A proline sits at the head of a helix in our target, a toxin from Alphaproteobacteria. That helix and its neighbour make up most of the site for an antibody Fv. Everything said here about structure and binding comes from computational prediction, not measurement.

Target: MAEFLLTPRALSDLDAIAEYTIVHWGRQQAETYISDLISRMEWLAADPNLGTPRDEVAPGYRSFPQGQHVLFYLVDQDHIAIIGIPHKSMDIEAHLI

Starting antibody: VH: EVQLVQSGAEVKKPGASVKVSCKASGYTSTSLLTHWVRQAPGQGLEWIGYILRLVSLTTYRRKFQGRVTMTADTSTSTVYMELSSLRSEDTAVYYCARVVVGSTSQYFGYWGQGTLVTVSS VL: DVQVTQSPSSLSASVGDRVTITCRSSQSVKDLKGNNALSWYLHKPGKAPQLLIYEASNRASGVPDRFSGSGSGTDFTLTISSLQPEDFATYYCQQTLYTPTTFGQGTKVEIK

A model of the two together, with the target as the first chain:
């Protein structure tokens, strides 16, 4: 079964997204939004080719939008690695590098 | 100042389970991540895993898969780590730890005082 | 898993000595921005670990300037320029680029 693994950067991104959403829209909205991000990660792990190749950012990177964020990931043999979760309006290279 | 306060020492027999609590007090960061690290006597520090308590997202180091469960009580800012099927080599001081707010990496600026778990036959 | 190996495992030193401890990771811990995801901790029995250095070379708040970190990629050094009585402890490095995060085996600094 394909699984996902959060890199330390992606984990920090997820924590920051949760914090921001709690402050601005409350805990229930944050639970829904974070759960939707996690569900998307699971969906991509089951079929990694569903995301868009992003080799211009770094070799092997793929991305898929979810809500106001973009999931960036790499494909490994038995899992995907979530490498960052930038806001869709951010400079992608600055966030991921 | 953030303080992480852990539950008291435990003595257990092999095959039992132990549940250690970690509660944030004082000013706590908005970070919802809690890591657990242990140190067996005469050994180094060993990372066990983390929980993101908003949605109970967990990741465990492979050697603990199937024996460790982390949970959270969001109403009390308390997280728990339960280790089952205890063996003598699980004797250790268990620490909860949190990252520095706004960090882009997972280094631990805040630590609980530690909980000694002794597993004796 | 990324292995992190410290050297030496222990050392004896006197107050005032310069002490160096090395940390080597099995893979580069430099991220795409060039930051090194390596931290150093001080640990005394009966106390929680204390963060000394993060991102290879940055001192944590309240850490004396006799502690410095250097290195990049796979090879890192913690230096204590003039050892003080409170510095006798075990020191750990930690890589934080890869999951699982991993610690070195520790370096015990003992009074000569």
């Amino acid at each position: 079964m394909a699984e996902f693994l959060l890199t330390p950067r992606a984990l920090s991104d997820l924590d920051a997204i949760a914090e921001y959403t709690i402050v601005h829209w409350g805990r229930q909205q944050a639970e829904t939004y974070i759960s939707d991000l996690i569900s998307r990660m699971e969906w991509l792990a089951a079929d990694p080719n569903l995301g868009t190749p992003r080799d211009e950012v770094a070799p092997g990177y793929r991305s898929f939008p979810q809500g106001q964020h973009v999931l960036f990931y790499l494909v490994d043999q038995d899992h995907i690695a979530i490498i960052g979760i930038p806001h869709k309006s951010m400079d992608i290279e600055a966030h991921l590098i | 100042e953030v303080q992480l306060v852990q539950s008291g020492a435990e003595v257990k027999k092999p095959g039992a389970s132990v549940k250690v609590s970690c509660k944030a007090s004082g000013y706590t960061s908005t970070s919802l991540l809690t890591h657990w690290v242990r140190q067996a006597p005469g050994q180094g520090l060993e990372w066990i895993g983390y929980i993101l308590r908003l949605v109970s997202l967990t990741t465990y180091r492979r050697k603990f898969q199937g024996r460790v469960t982390m949970t959270a009580d969001t109403s009390t800012s308390t997280v728990y780590m339960e280790l089952s099927s205890l063996r003598s080599e699980d004797t250790a001081v268990y620490y909860c730890a949190r990252v520095v707010v706004g960090s882009t990496s997972q280094y631990f600026g805040y630590w609980g005082q530690g909980t000694l778990v002794t597993v004796s036959s | 898993d990324v292995q992190v190996t410290q050297s030496p495992s222990s050392l004896s030193a006197s107050v005032g000595d310069r002490v160096t401890i090395t940390c080597r990771s099995s893979q580069s811990v430099k991220d795409l921005k060039g930051n090194n995801a390596l931290s150093w901790y001080l640990h005394k029995p009966g106390k929680a670990p204390q963060l000394l250095i993060y991102e290879a070379s940055n001192r944590a708040s309240g850490v004396p300037d006799r502690f410095s970190g250097s290195g990049s990629g796979t090879d890192f050094t913690l230096t204590i320029s003039s050892l003080q009585p409170e510095d006798f402890a075990t020191y750990y490095c930690q890589q934080t680029l890869y999951t699982p995060t991993t610690f070195g085996q520790g370096t015990k600094v003992e009074i000569k």

Antibody residues carry H: or L: for the heavy or light chain and are numbered sequentially along each; target residues have no prefix. At the start, CDR-H1 hydrogen-bonds to D15 and E19, CDR-H2 covers L11, L14, I34 and I38, and CDR-H3 meets the proline, P8. Each design changes the template, meaning the best design so far.

## Design 1

Problem: What do H:V55F and L:T99I do to predicted affinity?

Solution: They leave it about unchanged. The phenylalanine keeps I34 and reaches A30 and E31, but H:L54 loses those same partners. In CDR-L3, isoleucine trades a hydrogen bond to the L6 backbone for contact with P8. The template stays.

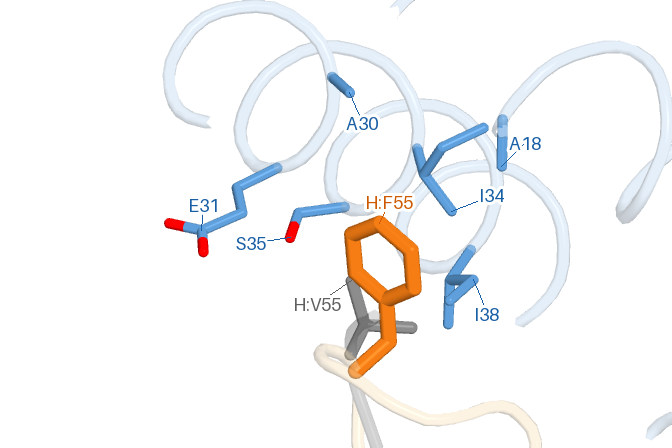
H:V55F near A30, E31 and I34, with the old side chain gray, the new one orange and the target blue. The close-ups each come from a single predicted structure, whose polar contacts are dashed; some don't hold up in repeat predictions, and the text doesn't count them.

## Design 2

Problem: Might H:L32Q, H:Y50F, H:L54T and H:V55D weaken binding?

Solution: Yes, far poorer binding is expected. The original residues engage D15, L11 and the helix around I34, while the variant cannot be placed reliably. Polar replacements for H:L54 and H:V55 may spoil a hydrophobic patch.

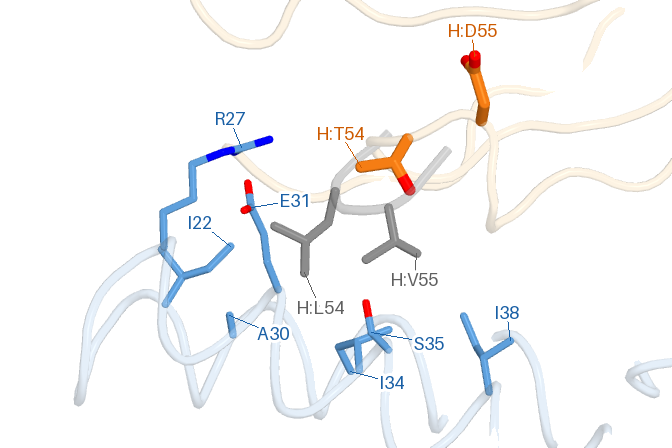
H:L54T and H:V55D, laid onto the template's pose, near A30, I34 and I38.

## Design 3

Problem: Should H:Y50L, H:V55F and H:S105L raise or lower predicted binding?

Solution: Lower it, most likely. H:L50 still meets L11, and H:L105 only grazes S12, as serine does. H:F55 adds A18, A30 and E31, while H:L54 loses A30, E31 and I34. Crowding is possible, but the smaller side chain at H:50 could also contribute.

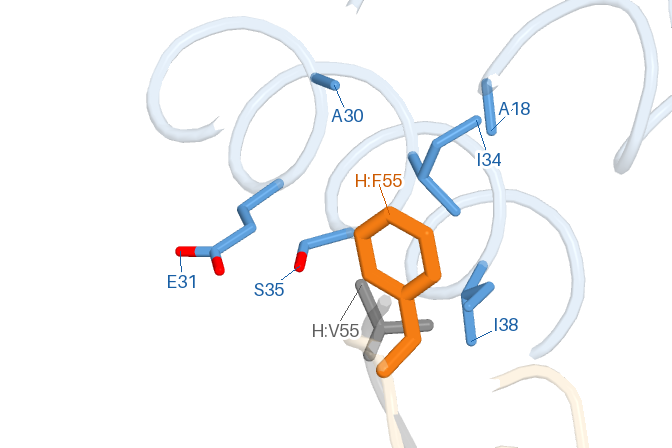
H:V55F beside A18, A30, E31 and I34.

## Design 4

Problem: Can a variant with H:G109A, L:T96S and L:Y98E out-bind the template?

Solution: Yes, by a large predicted margin, and it becomes the template. In CDR-L3, serine settles against P8, which threonine only brushes, while L:98 stays marginal. H:109 has no stable contact either way, but elsewhere in CDR-H3, H:V101 gains A16. The loops may sit better, though these modest shifts hardly explain the margin.

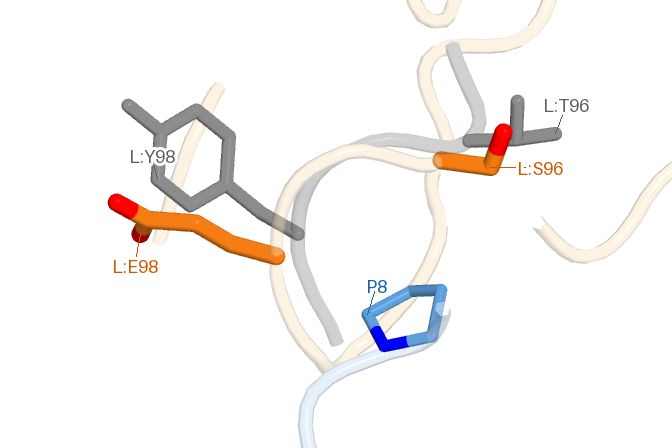
L:T96S and L:Y98E around P8.

## Design 5

Problem: What happens to modelled affinity with H:V55Y and L:S96Q?

Solution: It falls sharply. Tyrosine keeps I38 but leaves I34 for S35, and glutamine nearly loses serine's contact with P8. Either replacement may fit its nonpolar partner poorly.

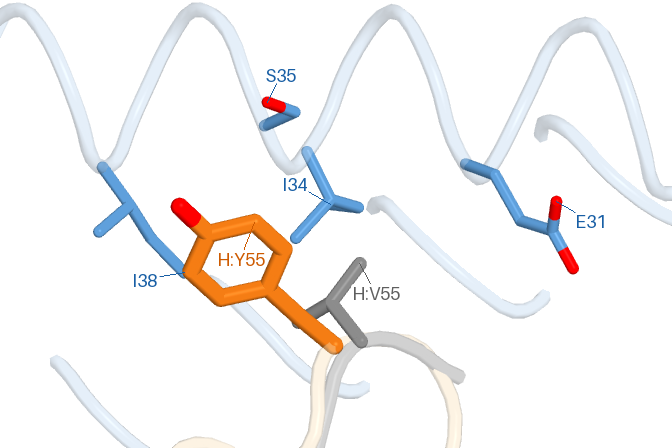
H:V55Y near I34, S35 and I38.

## Design 6

Problem: Might a variant with H:L32V, H:L52P and L:L32D bind more poorly?

Solution: Yes, much weaker binding is predicted, with no dependable placement. In the template, H:L32 meets D15, A18 and I22, H:L52 covers L14, and L:L32 touches Y61. Proline could distort CDR-H2, and aspartate puts charge at a hydrophobic contact, but their effects cannot be separated.

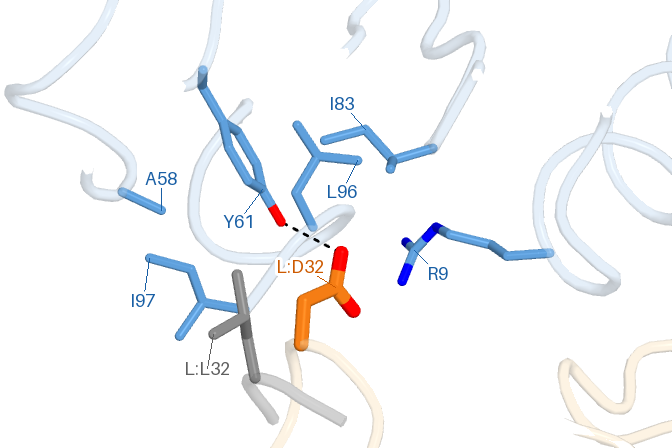
L:L32D with A58, Y61, L96 and I97.

## Design 7

Problem: Relative to the template, would H:V101L and L:T99L raise or lower expected binding?

Solution: Raise it, most likely. The longer H:L101 adds D15 to valine's A16 and E19. L:L99 gives up the hydrogen bond to L6 and rests on P8, whose nonpolar ring plausibly suits leucine. Both changes enter the template.

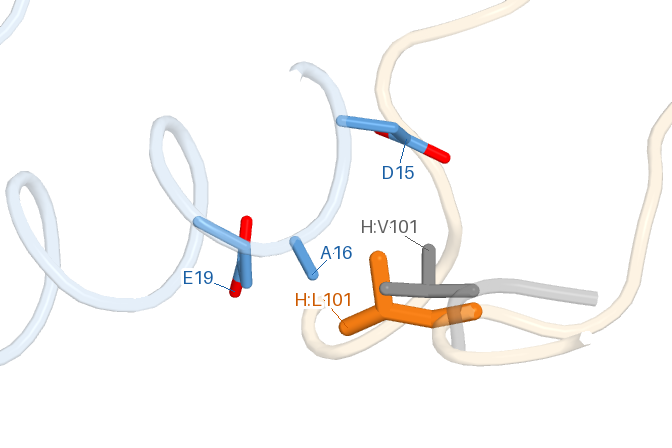
H:V101L beside D15, A16 and E19.

## Design 8

Problem: Can H:L32G, H:L101V, L:K30T and L:L99F together beat the template?

Solution: Yes, they are predicted to, and all carry forward. L:F99 extends from P8 across L6, T7 and L11, a broad surface suited to an aromatic ring. Glycine at H:32 gives up D15, A18 and I22, and the restored H:V101 drops D15. Meanwhile, H:S31 gains a backbone hydrogen bond to E19 and H:V55 reaches I38. L:30 stays off the target. The ring is a plausible contributor, but is not tested alone.

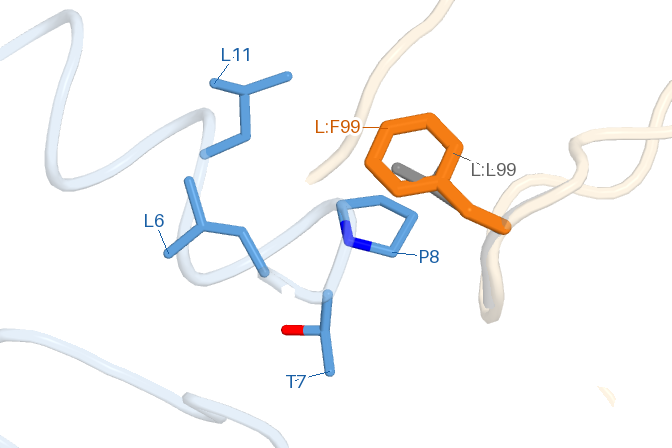
L:L99F against L6, T7, P8 and L11.

## Design 9

Problem: What do H:T30F and L:A37L do to computed affinity?

Solution: Very little, so the template stays. Where threonine skims E19 and I22, phenylalanine lies against them and V23, and its backbone hydrogen-bonds to E19. L:37 makes no lasting contact either way. Extra contact need not bring a gain.

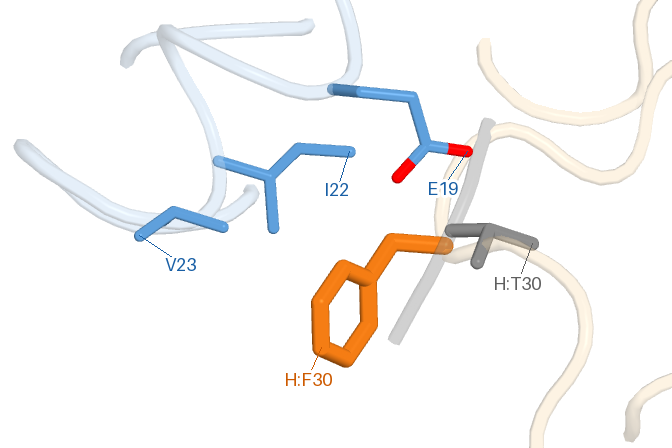
H:T30F near E19, I22 and V23.

## Design 10

Problem: Might H:V55E and H:Q106D make binding poorer?

Solution: Yes, far poorer binding is expected. Glutamate keeps I34 and I38 and adds S35, while aspartate keeps P8 and the S12 hydrogen bond but loses L11. Both put charge against nonpolar surface, where shedding water is probably costly.

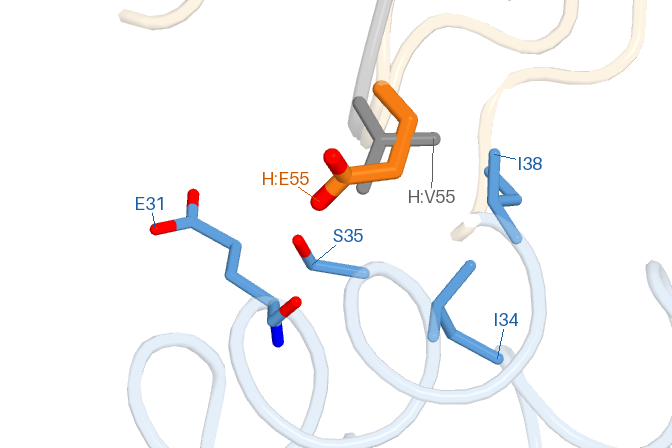
H:V55E beside E31, I34, S35 and I38.

## Design 11

Problem: Would H:Q106T, L:K33L and L:E98Y raise or lower predicted binding?

Solution: Neither, and the template holds. Threonine loses L11 and S12 and only skirts P8. L:L33 still touches A94 but loses I97 and lysine's hydrogen bonds, while L:98 remains peripheral. A new backbone hydrogen bond from H:S103 to S12 may partly compensate.

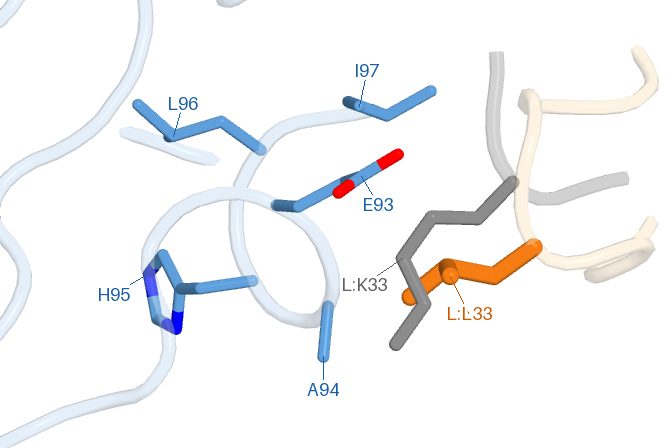
L:K33L near A94 and I97.

## Design 12

Problem: Can a variant with L:L32I, L:K33L and L:L97Y out-bind the template?

Solution: No, the prediction is a tie. L:I32 firms up faint contacts with L96 and I97, and L:L33 lies along A94 through I97 without lysine's hydrogen bonds. L:97 still only grazes P8. The target's tail seems to accept either hydrogen bonding or nonpolar packing.

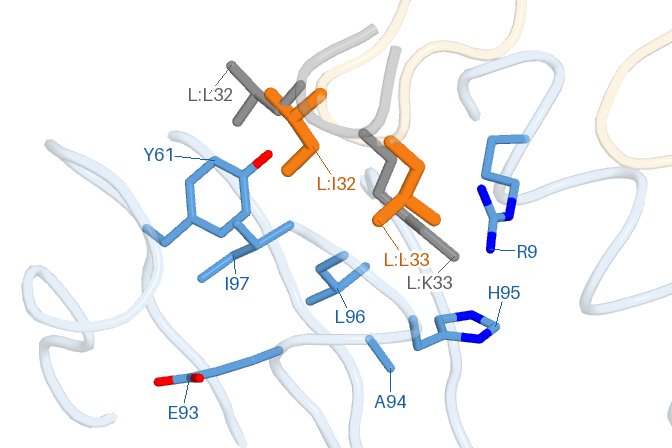
L:K33L and L:L32I along A94, H95, L96 and I97.

## Design 13

Problem: How do H:S31I and H:L54Y affect predicted affinity?

Solution: They lower it. Isoleucine touches D15 and A18, but serine's hydrogen bonds to D15 and E19 disappear. Tyrosine keeps leucine's partners except I34. Losing a hydroxyl beside the D15 carboxylate, or cover over I34, could account for the drop.

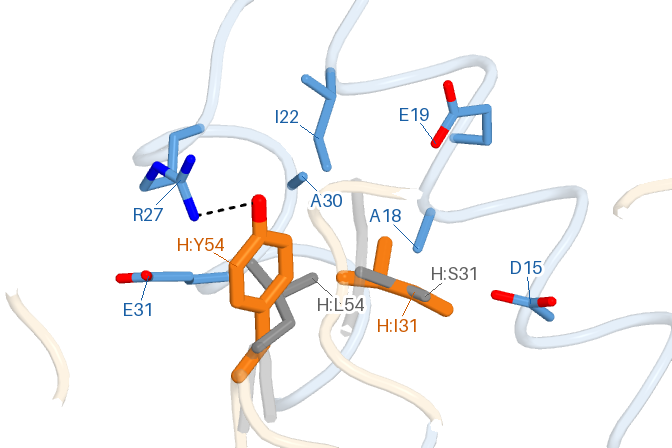
H:L54Y and H:S31I near D15, A18, I22 and E31.

## Design 14

Problem: Might H:T30K, H:V101K and H:S105Y weaken binding?

Solution: No, predicted binding is similar. H:K30 gains packing with I22 and V23 and backbone hydrogen bonds to E19 and R27, whereas H:K101 leaves A16 and E19. H:Y105 leans on R9, and H:T104 takes over the backbone hydrogen bond to S12. Gains and losses may cancel.

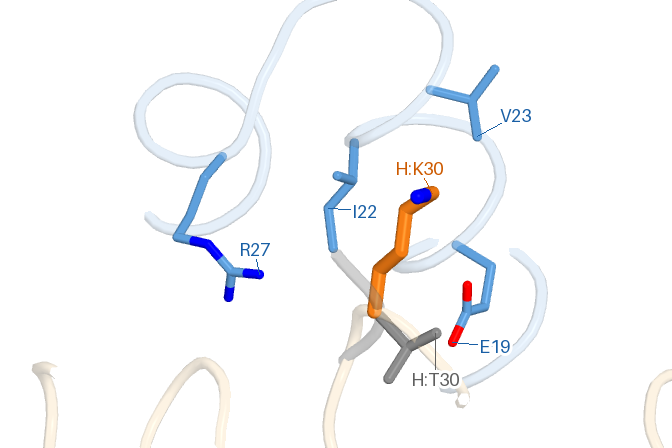
H:T30K near E19, I22, V23 and R27.

## Design 15

Problem: Should H:T30R, H:V99Q and H:T104W raise or lower modelled binding?

Solution: Neither, most likely. All the original residues are peripheral. Arginine adds a salt bridge to E19 and contacts with I22, V23 and R27, tryptophan rests on R9, and H:99 brushes S12 instead of D15. H:S31 loses its bond to E19, perhaps offsetting the gains.

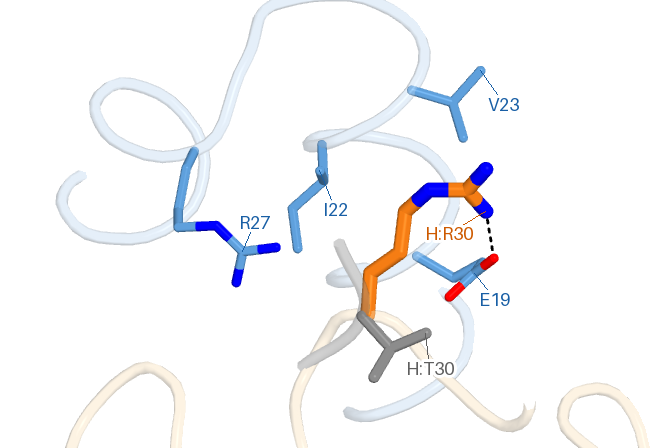
H:T30R beside E19, I22, V23 and R27.

## Design 16

Problem: Can H:V55I, H:V101P and L:L32R together beat the template?

Solution: No, they are expected to tie. Isoleucine keeps I34 and swaps I38 for E31, proline loses A16 and E19, and arginine firms up a faint contact with A58. Keeping a hydrophobic residue on I34 may help preserve the fit.

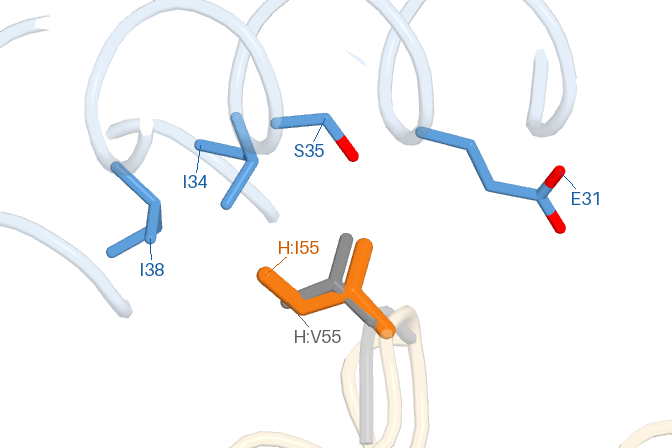
H:V55I near E31, I34 and I38.

## What the target wants

Design 8 is the best overall, with a confidently modelled interface and far better predicted binding than the start. It carries H:L32G, H:G109A, L:K30T, L:T96S, L:Y98E and L:T99F.

Final antibody: VH: EVQLVQSGAEVKKPGASVKVSCKASGYTSTSGLTHWVRQAPGQGLEWIGYILRLVSLTTYRRKFQGRVTMTADTSTSTVYMELSSLRSEDTAVYYCARVVVGSTSQYFAYWGQGTLVTVSS VL: DVQVTQSPSSLSASVGDRVTITCRSSQSVTDLKGNNALSWYLHKPGKAPQLLIYEASNRASGVPDRFSGSGSGTDFTLTISSLQPEDFATYYCQQSLEFPTTFGQGTKVEIK

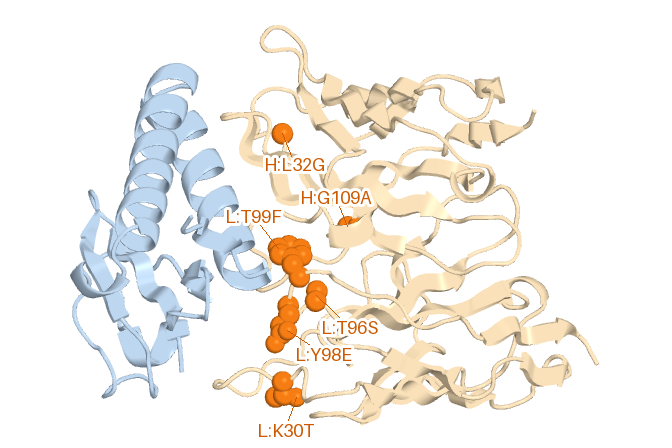
The final complex, with the target pale blue, the binder pale orange and side chains that differ from the start as orange spheres.

Because changes come in groups, preferences at single positions are inferences. Around P8 and L11, the predictions favor a large hydrophobic residue at L:99 and a small one at L:96, alongside H:L33, H:Y50 and H:Q106. They also favor aliphatic side chains at H:52, H:54, H:55 and H:57 over L14, I34 and I38, and a small hydrogen-bond donor at H:31 facing D15.

H:30, H:101 and L:33 accept varied chemistry. The predictions argue against acidic residues or tyrosine at H:55, aspartate at H:106, glutamine at L:96 and, more tentatively, proline at H:52. Above all, they favor keeping both H:54 and H:55 in hydrophobic contact with I34.